# Tuning a minibinder against a methyltransferase domain-containing protein

The target is a methyltransferase domain-containing protein, of which the sequence here may represent only one domain. Its binding site consists largely of loops, flanked by parts of helices and strands, and mixes charged with nonpolar side chains.

Target sequence: MSAMPAPFSRALVPLLDLLRCPTCRTSRLSPAPGALRCPAGHTFDIARPGYAALLTGARATSGDDAPMVRARERFLATGGYAPLRRAVARLAAGTGTHPATVVDAGCGTGYYLAGVLDRLPGARGLGLDSSARALRSAARAHDRAAAASWDLFRPLPLADGTADVVLVVFAPRNPAEFHRVLRPHGRLVVVRPTPRHLAELRVRLPGMVAVDPDKERRLHRALDPYFEHGGTERVEYGLDLGAAQALDLVAMTPSARHLEPTGAAGRVTVSALATVYRRRPLSPAAPRTGSTRTPPPAHGPTPPPGR

Starting design, a helical minibinder of 74 residues: SVVEVLIRLLEIVLKSKTPEDVSDKLFKQGDSDAYNFFSYLMSDYAFEDIPDELIKILRENGLSEEEIERLIRE

In silico complex, binder last:
């Protein structure tokens, strides 16, 4: 019988001011043995790998995706997305005031967050993801990175106006929540695939889901009430996949559980857009009178798929 | 099968007004496969487009037009 509580990651304690109780929504969380506690007595365990388990009940048992997460780890370790990781780090760093606080919404294993923190000495980062398996890795991704479980389709358990940068890398967007958590001059970095992304692989494996070629127009429409476009970088390059890399790349997707990946090896194109958005000074609370179109709700973040 | 997962997801999406509604229902059912697919699609598509994209995928995976019509009608 262990008397030892789960250790807090070194990065988590300095980031507690960012967190708010998932139940109370407004209360700060303070350290307790092996847990975080709000003044009303709500408690949230620190999992053994060191992440804060803020999803509880039915949500705490969501999904066993360990094979997908392990494949992601193996593929990323090969350097297959290194140019993309470098682009995210450059865009997050920007050219002005050095960012101090980074949130990675849908952080997965923490790969991109760690890259950003490598480029920003002194900065700290919090990764949010619904995958307990991915968060095991995210909790250890960098000395200045902490991780917490969360469903991005729900309001984020984060204080208003505390993040300098929010990262959304191959992850669903929740513009109103990203706007709320960012400081007035904060930046949002969004990475999403282009229709060319892995197109050769989709030819070889017809069961893979394609990228919608018209999604950029919809993305800009959804973000425009909250953010100004600050520049887009296209990150596009070829990879020659060996058999193991190809299997892992396919296995990173939800459809992989139903595909036979025979013939996946060979050349592919990595193709993504990385955009910096700058937070508009005012919340888009002013009515958009007369509009009948309904973009995706600002609430309801998703855990990222493994990309 | 992927078809079964996508059918369950489509049924929930059609009965939901927001991505949060979908997420709540999927968690209540413990349907992690459908949740992962939903999260994947929401990385690339607006919520209002998700039903059409799911139907497209289902058709590509062998659902007949009659089966699709029945799913939409409920």
């Amino acid at each position: 019988m262990s008397a030892m509580p789960a250790p807090f990651s070194r990065a988590l304690v300095p980031l507690l001011d960012l967190l708010r109780c998932p139940t109370c929504r407004t209360s700060r969380l303070s350290p307790a043995p092996g847990a975080l506690r709000c003044p009303a007595g709500h408690t949230f365990d620190i999992a053994r790998p060191g992440y804060a388990a803020l999803l509880t009940g039915a949500r705490a048992t969501s999904g066993d995706d360990a094979p997908m997460v392990r494949a992601r780890e193996r593929f990323l370790a090969t350097g297959g997305y290194a140019p993309l990781r470098r682009a995210v780090a450059r865009l997050a760093a920007g050219t002005g005031t050095h960012p101090a606080t980074v949130v990675d919404a849908g952080c997965g294993t923490g790969y991109y967050l760690a890259g950003v923190l490598d480029r920003l000495p002194g900065a700290r980062g919090l990764g949010l993801d619904s995958s307990a398996r991915a968060l095991r890795s995210a909790a250890r991704a960098h000395d200045r990175a902490a991780a917490a479980s969360w469903d991005l389709f729900r309001p984020l358990p984060l204080a208003d106006g505390t993040a300098d940068v929010v990262l959304v890398v191959f992850a669903p967007r929740n513009p109103a929540e990203f706007h709320r958590v960012l400081r007035p001059h904060g930046r949002l970095v969004v990475v999403r695939p282009t229709p060319r992304h892995l197109a050769e692989l989709r030819v070889r494996l017809p069961g893979m889901v394609a990228v919608d070629p018209d999604k950029e127009r919809r993305l800009h429409r959804a973000l425009d009430p909250y953010f100004e476009h600050g520049g887009t970088e296209r990150v596009e390059y070829g990879l020659d996949l060996g058999a193991a890399q190809a299997l892992d790349l396919v296995a990173m997707t939800p459809s992989a559980r139903h595909l036979e990946p025979t013939g996946a090896a060979g050349r592919v194109t990595v193709s993504a857009l990385a955009t910096v958005y700058r937070r508009r000074p005012l919340s888009p609370a002013a009515p958009r009178t007369g509009s009948t179109r309904t973009p995706p709700p600002a609430h309801g973040p998703t855990p990222p798929p493994g990309r | 099968s992927v078809v079964e997962v996508l059918i369950r997801l489509l049924e929930i999406v059609l009965k939901s007004k927001t991505p949060e509604d979908v997420s709540d229902k999927l968690f209540k059912q413990g349907d992690s496969d459908a949740y992962n697919f939903f999260s994947y699609l929401m990385s690339d598509y607006a919520f209002e487009d998700i039903p059409d994209e799911l139907i497209k995928i289902l058709r590509e995976n062998g659902l007949s037009e009659e089966e699709i019509e029945r799913l939409i009608r409920e």

All structures and binding effects described here are computed rather than observed. Each mutant is made from the running best, initially the starting design, and compared with it.

## 1. p.Met42Gln

Put simply, p.Met42Gln is predicted to make the binder hold the target less tightly. Methionine and glutamine both lie against target Phe153, but the binder moves and its Asp49 loses a salt bridge to target Arg218. A polar amide probably suits the aromatic ring less well than methionine's nonpolar chain, so Met42 stays.

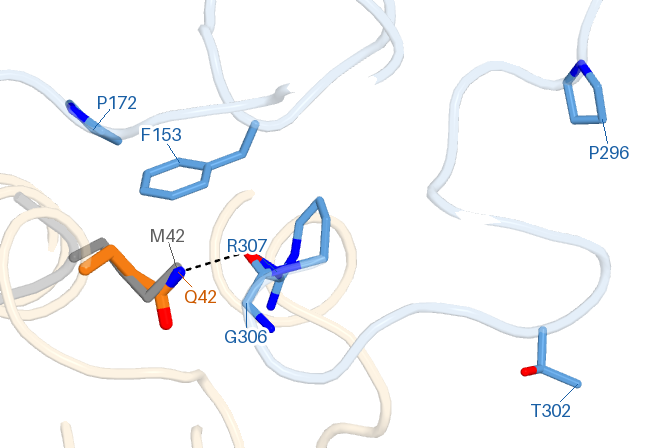
The p.Met42Gln change near target Phe153 and Pro172, with the old side chain gray, the new one orange and target residues blue. These views use one predicted model apiece and draw its polar contacts as dashes; the text goes by what most predictions agree on, which may be fewer bonds.

## 2. p.Phe27Tyr, p.Phe38Tyr and p.Glu48Gln

Checked in silico, p.Phe27Tyr with p.Phe38Tyr and p.Glu48Gln looks like a downgrade. Binder Phe27 rests against target Arg59, Ser62 and Asp151, whereas tyrosine keeps only Arg59. Binder residue 38 still meets target Phe153, residue 48 has no lasting partner, and binder Asp24 loses its salt bridge to target Arg154. The added hydroxyls may fit poorly, but no change can be blamed individually, and all are dropped.

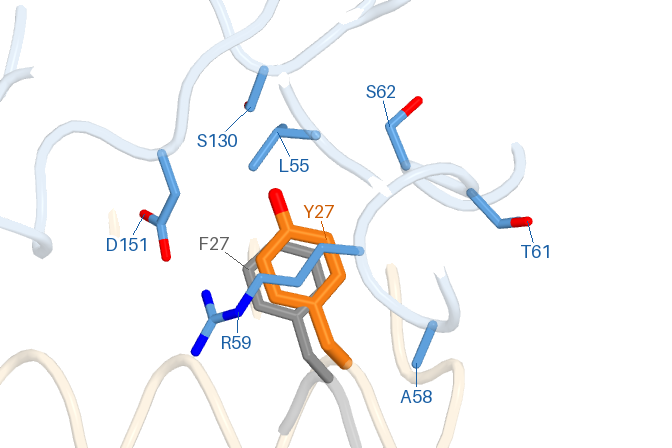
The p.Phe27Tyr change with target Arg59, Ser62 and Asp151.

## 3. p.Ala46Asn

The p.Ala46Asn mutant's predicted affinity probably stays level with the running best. Ala46, in a binder loop, has no persistent contact. Asparagine reaches Pro295 in the target's proline-rich tail as the binder shifts, but this apparently adds little, and the change is not kept.

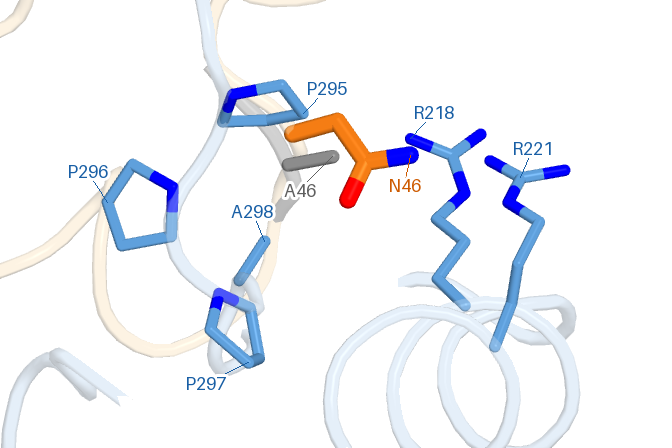
The p.Ala46Asn change with target Arg218, Arg221 and Pro295.

## 4. p.Val2Met

With p.Val2Met, the binder is expected to stick just as before. In its first helix, Val2 touches target His258, while the longer methionine meets target Ser255 in a shifted arrangement. Trading one contact for another seems to bring no net gain, so valine remains.

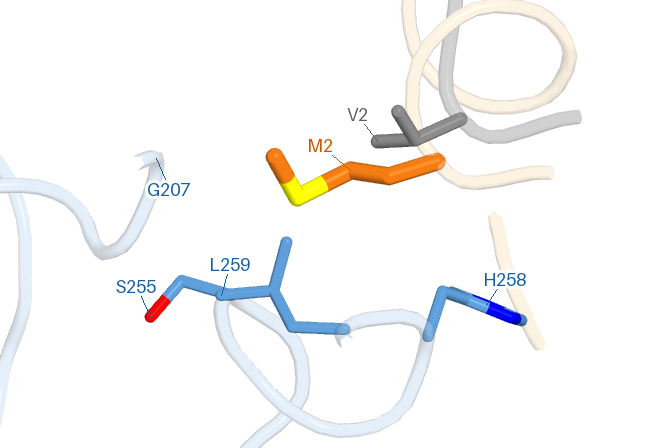
The p.Val2Met change with target Ser255 and His258.

## 5. p.Asn36Gly, p.Phe47Val and p.Glu48Asn

Modelled together, p.Asn36Gly, p.Phe47Val and p.Glu48Asn look like a step down. Binder Asn36 only brushes target Asp65, Met68 and Pro254, and glycine grazes just Pro254. Binder residues 47 and 48 make no sustained contact before or after, so the interface explains little. Glycine in a helix, or a smaller residue at 47, could loosen the binder's own fold. The set is discarded.

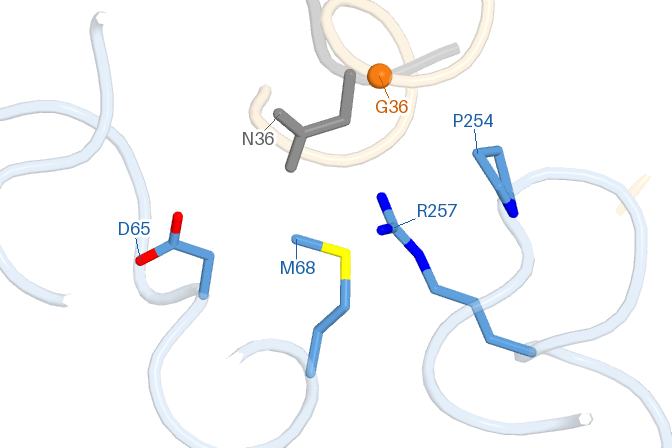
The p.Asn36Gly change with target Asp65, Met68 and Pro254.

## 6. p.Ser23Tyr

The p.Ser23Tyr mutant's computed affinity sinks far below the running best. Ser23, in the binder's second helix, hydrogen-bonds to target Asp151 and sits against Phe153. With tyrosine, no reliable bound arrangement emerges, so its contacts cannot be described. A large ring plausibly cannot fit where the small hydroxyl side chain does, and serine is retained.

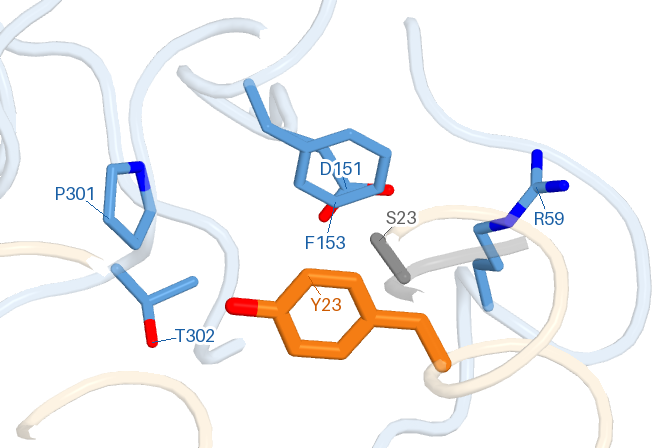
The p.Ser23Tyr change with target Arg59, Asp151 and Phe153.

## 7. p.Ser39Gly

Put simply, p.Ser39Gly is predicted to weaken binding. In the binder's third helix, serine and glycine alike only skim target Phe153 and Pro172, although the binder repositions. These contacts do not explain the loss, but glycine's flexibility may destabilize the helix. The running best stands.

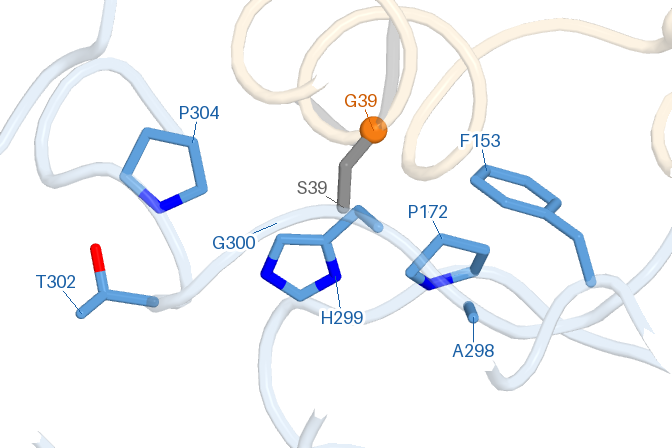
The p.Ser39Gly change with target Phe153 and Pro172.

## 8. p.Phe27His, p.Ser39Arg and p.Phe47Trp

Checked in silico, the combination of p.Phe27His, p.Ser39Arg and p.Phe47Trp looks like an upgrade. Binder His27 keeps phenylalanine's contacts with target Arg59 and Ser62, exchanges Asp151 for Ala58, and hydrogen-bonds to Ser62. Where serine hardly reached, binder Arg39 lies along target Phe153 and Pro172 and forms a salt bridge with Asp64. Binder Trp47, like its predecessor, has no regular target partner. As the complex adjusts, binder Glu53 also pairs with target Arg218.

Histidine offers a compact ring that can hydrogen-bond, and arginine a long nonpolar stem with a charged tip. Both plausibly suit this mixed surface, but neither is tested alone. All three changes enter the new running best.

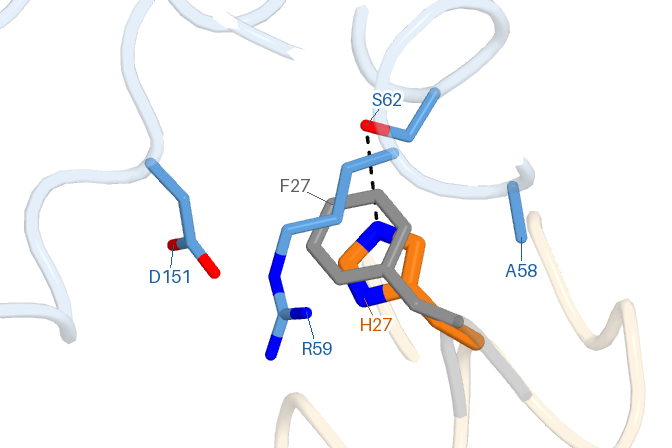
The p.Phe27His change with target Ala58, Arg59, Ser62 and Asp151.

## 9. p.Ser23Ile

The p.Ser23Ile mutant's predicted affinity falls far below the running best. Isoleucine still touches target Phe153 but cannot reproduce serine's hydrogen bond to Asp151. Binder His27 also loses target Ala58, and binder Tyr35 loses Phe153 while gaining a hydrogen bond to Ser130. Together with the tyrosine result, this suggests that position 23 needs to be both small and polar. Serine stays.

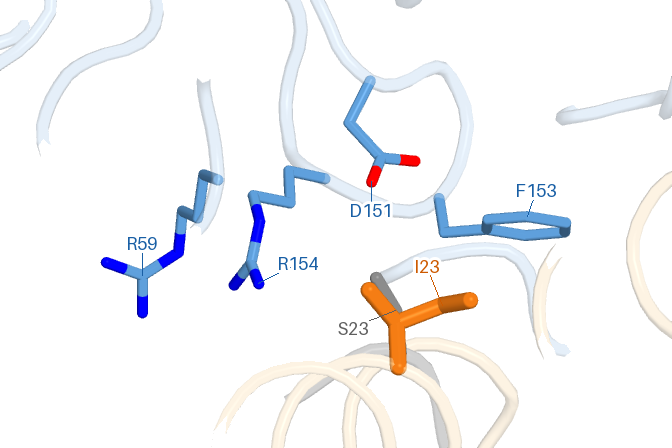
The p.Ser23Ile change with target Asp151, Phe153 and Arg154.

## 10. p.Glu20Gln

In the model, p.Glu20Gln leaves the binder sticking about as tightly as before. Glutamine remains against target Arg154 but lacks glutamate's salt bridge to it. Among other adjustments, binder Asn36 gains a hydrogen bond to the backbone of target Gly63. The lost charge pair appears dispensable, or is compensated, and the change is not adopted.

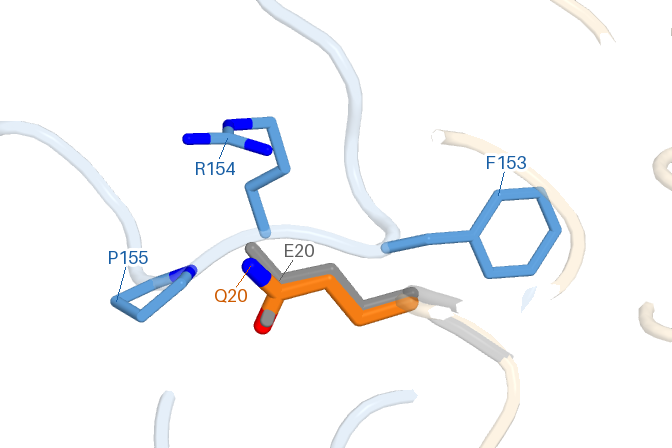
The p.Glu20Gln change with target Phe153, Arg154 and Pro155.

## 11. p.Asp44Leu

Assessed computationally, p.Asp44Leu looks like an improvement. In the running best, binder Asp44 contacts target Pro193 and forms a salt bridge with Lys215. Leucine gives up Lys215, keeps Pro193 and the main-chain hydrogen bond to target Arg173, and adds target Val211. The binder resettles so that its Tyr40 and Tyr45 also meet Val211, and its Glu53 no longer sits near the like-charged target Asp212.

The likely lesson is that a proline and valine patch rewards a nonpolar partner more than a neighboring lysine rewards an acid. Leu44 is carried into the new running best.

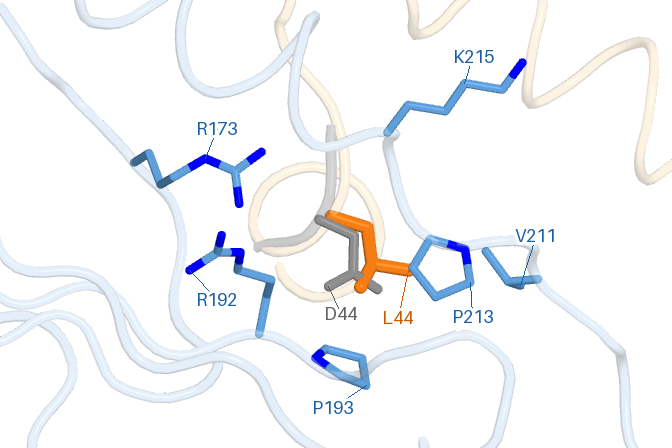
The p.Asp44Leu change with target Arg173, Pro193, Val211 and Lys215.

## 12. p.Tyr40Glu, p.Ala46Asn and p.Asp52Glu

With p.Tyr40Glu, p.Ala46Asn and p.Asp52Glu, computed affinity probably stays level with the running best. Binder Tyr40 covers target Val211 and Pro254; glutamate keeps Pro254, leaves Val211 and hydrogen-bonds to Ser255. Binder Asn46 replaces alanine's glancing contacts with a hydrogen bond to the backbone of target Arg218, while residue 52 stays unengaged. The polar gains may merely offset lost packing, and none of the changes is kept.

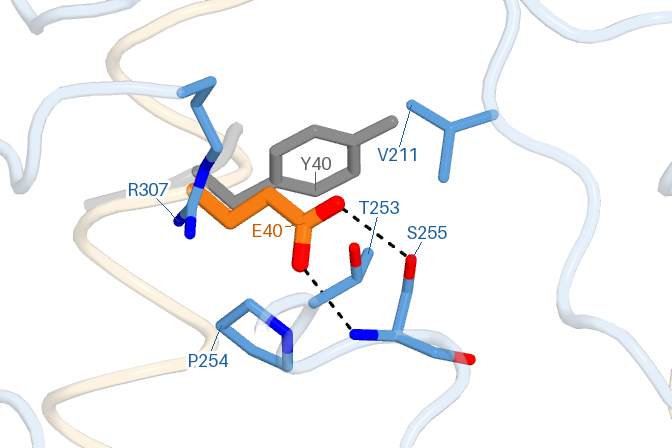
The p.Tyr40Glu change with target Val211, Pro254 and Ser255.

## 13. p.Asn36Lys

Put simply, p.Asn36Lys is expected to leave binding much as it was. Binder Asn36 only grazes the target, whereas lysine lies against target Met68 and forms a salt bridge with Asp65. The cost of immobilizing a flexible side chain and stripping its water may cancel that attraction. Asparagine remains.

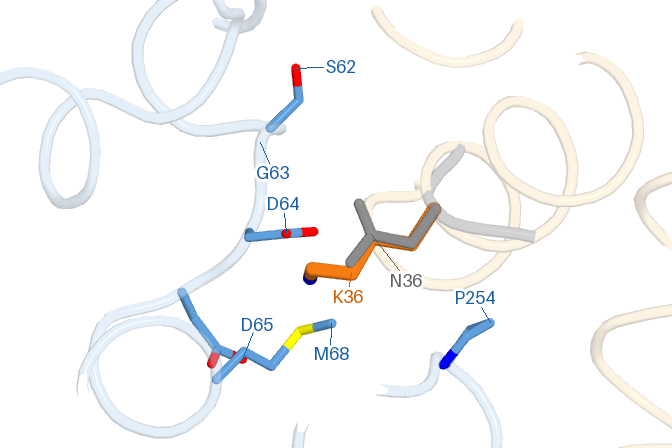
The p.Asn36Lys change with target Asp64, Asp65 and Met68.

## 14. p.Glu20Gln, p.Tyr40Glu and p.Ala46Asn

Checked in silico, p.Glu20Gln with p.Tyr40Glu and p.Ala46Asn looks like a wash. Binder Gln20 again lacks the salt bridge to target Arg154, though binder Asp24 now supplies one. Binder Glu40 and Asn46 repeat their hydrogen bonds to target Ser255 and Arg218, but the binder shifts and its residues 40, 44 and 45 all leave target Val211. Polar gains and nonpolar losses again seem to balance, so the running best is unchanged.

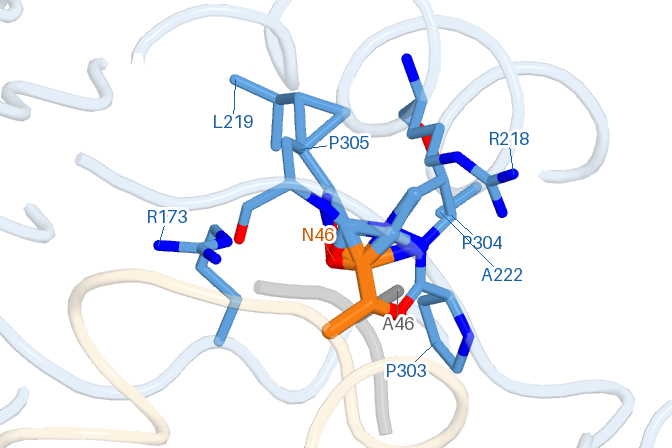
The p.Ala46Asn change with target Arg173, Arg218 and Ala222.

## 15. p.Tyr40Phe, p.Tyr45Leu and p.Glu53Asp

The mutant with p.Tyr40Phe, p.Tyr45Leu and p.Glu53Asp has a predicted affinity about level with the running best. Binder Phe40 keeps target Pro254 and swaps Val211 for Ser255. Binder Tyr45 spans target Val211 through Asp214 and hydrogen-bonds to the Asp212 backbone, whereas leucine retains only Val211. The shorter binder Asp53 loses the salt bridge to target Arg218. New contacts elsewhere, and relief of repulsion between binder Asp49 and target Asp214, may compensate. These changes are left out.

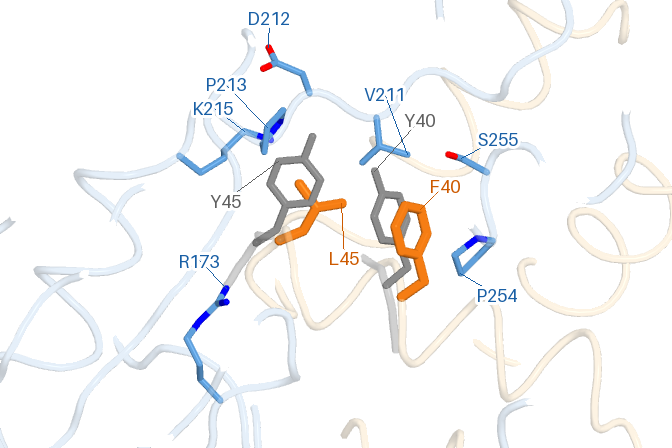
The p.Tyr45Leu and p.Tyr40Phe changes with target Val211, Asp212, Pro213, Pro254 and Ser255.

## The overall best and what the target wants

Mutant 11 is the best design overall. It carries p.Phe27His, p.Ser39Arg, p.Asp44Leu and p.Phe47Trp, and is predicted to bind better than the starting design, with a confidently modelled interface.

Final sequence: SVVEVLIRLLEIVLKSKTPEDVSDKLHKQGDSDAYNFFRYLMSLYAWEDIPDELIKILRENGLSEEEIERLIRE

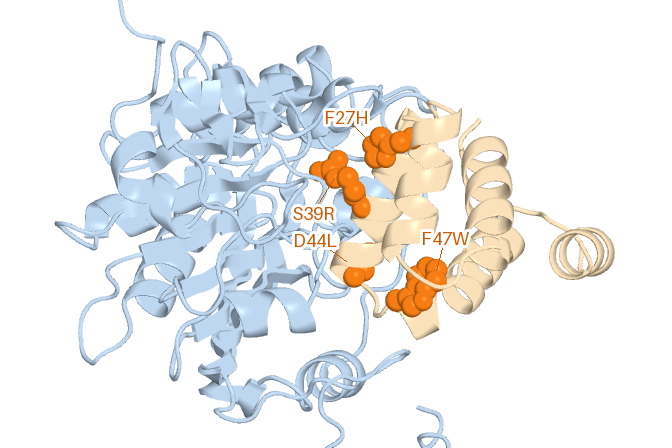
The final complex, with the target pale blue, the binder pale orange and side chains that differ from the start as orange spheres.

The predictions favor a binder anchored around target Asp151 and Phe153. Binder Ser23 and Tyr35 hydrogen-bond to the aspartate, while Pro19, Phe38 and Met42 help enclose the ring. Position 23 appears to need a small hydrogen-bonding side chain, and position 42 prefers nonpolar methionine to glutamine.

They also favor leucine at binder position 44, against target Pro193 and Val211, the only gain traced to an individual change. Histidine at 27, beside target Ser62, and arginine at 39, reaching target Asp64, are supported only as a set with Trp47.

Binder positions 2, 20, 40 and 46 appear more tolerant, and extra hydrogen bonds or salt bridges do not reliably improve predicted affinity. The predictions argue against bulk at 23, glycine at 39, and a polar or charged side chain where position 42 or 44 meets the target's nonpolar surface.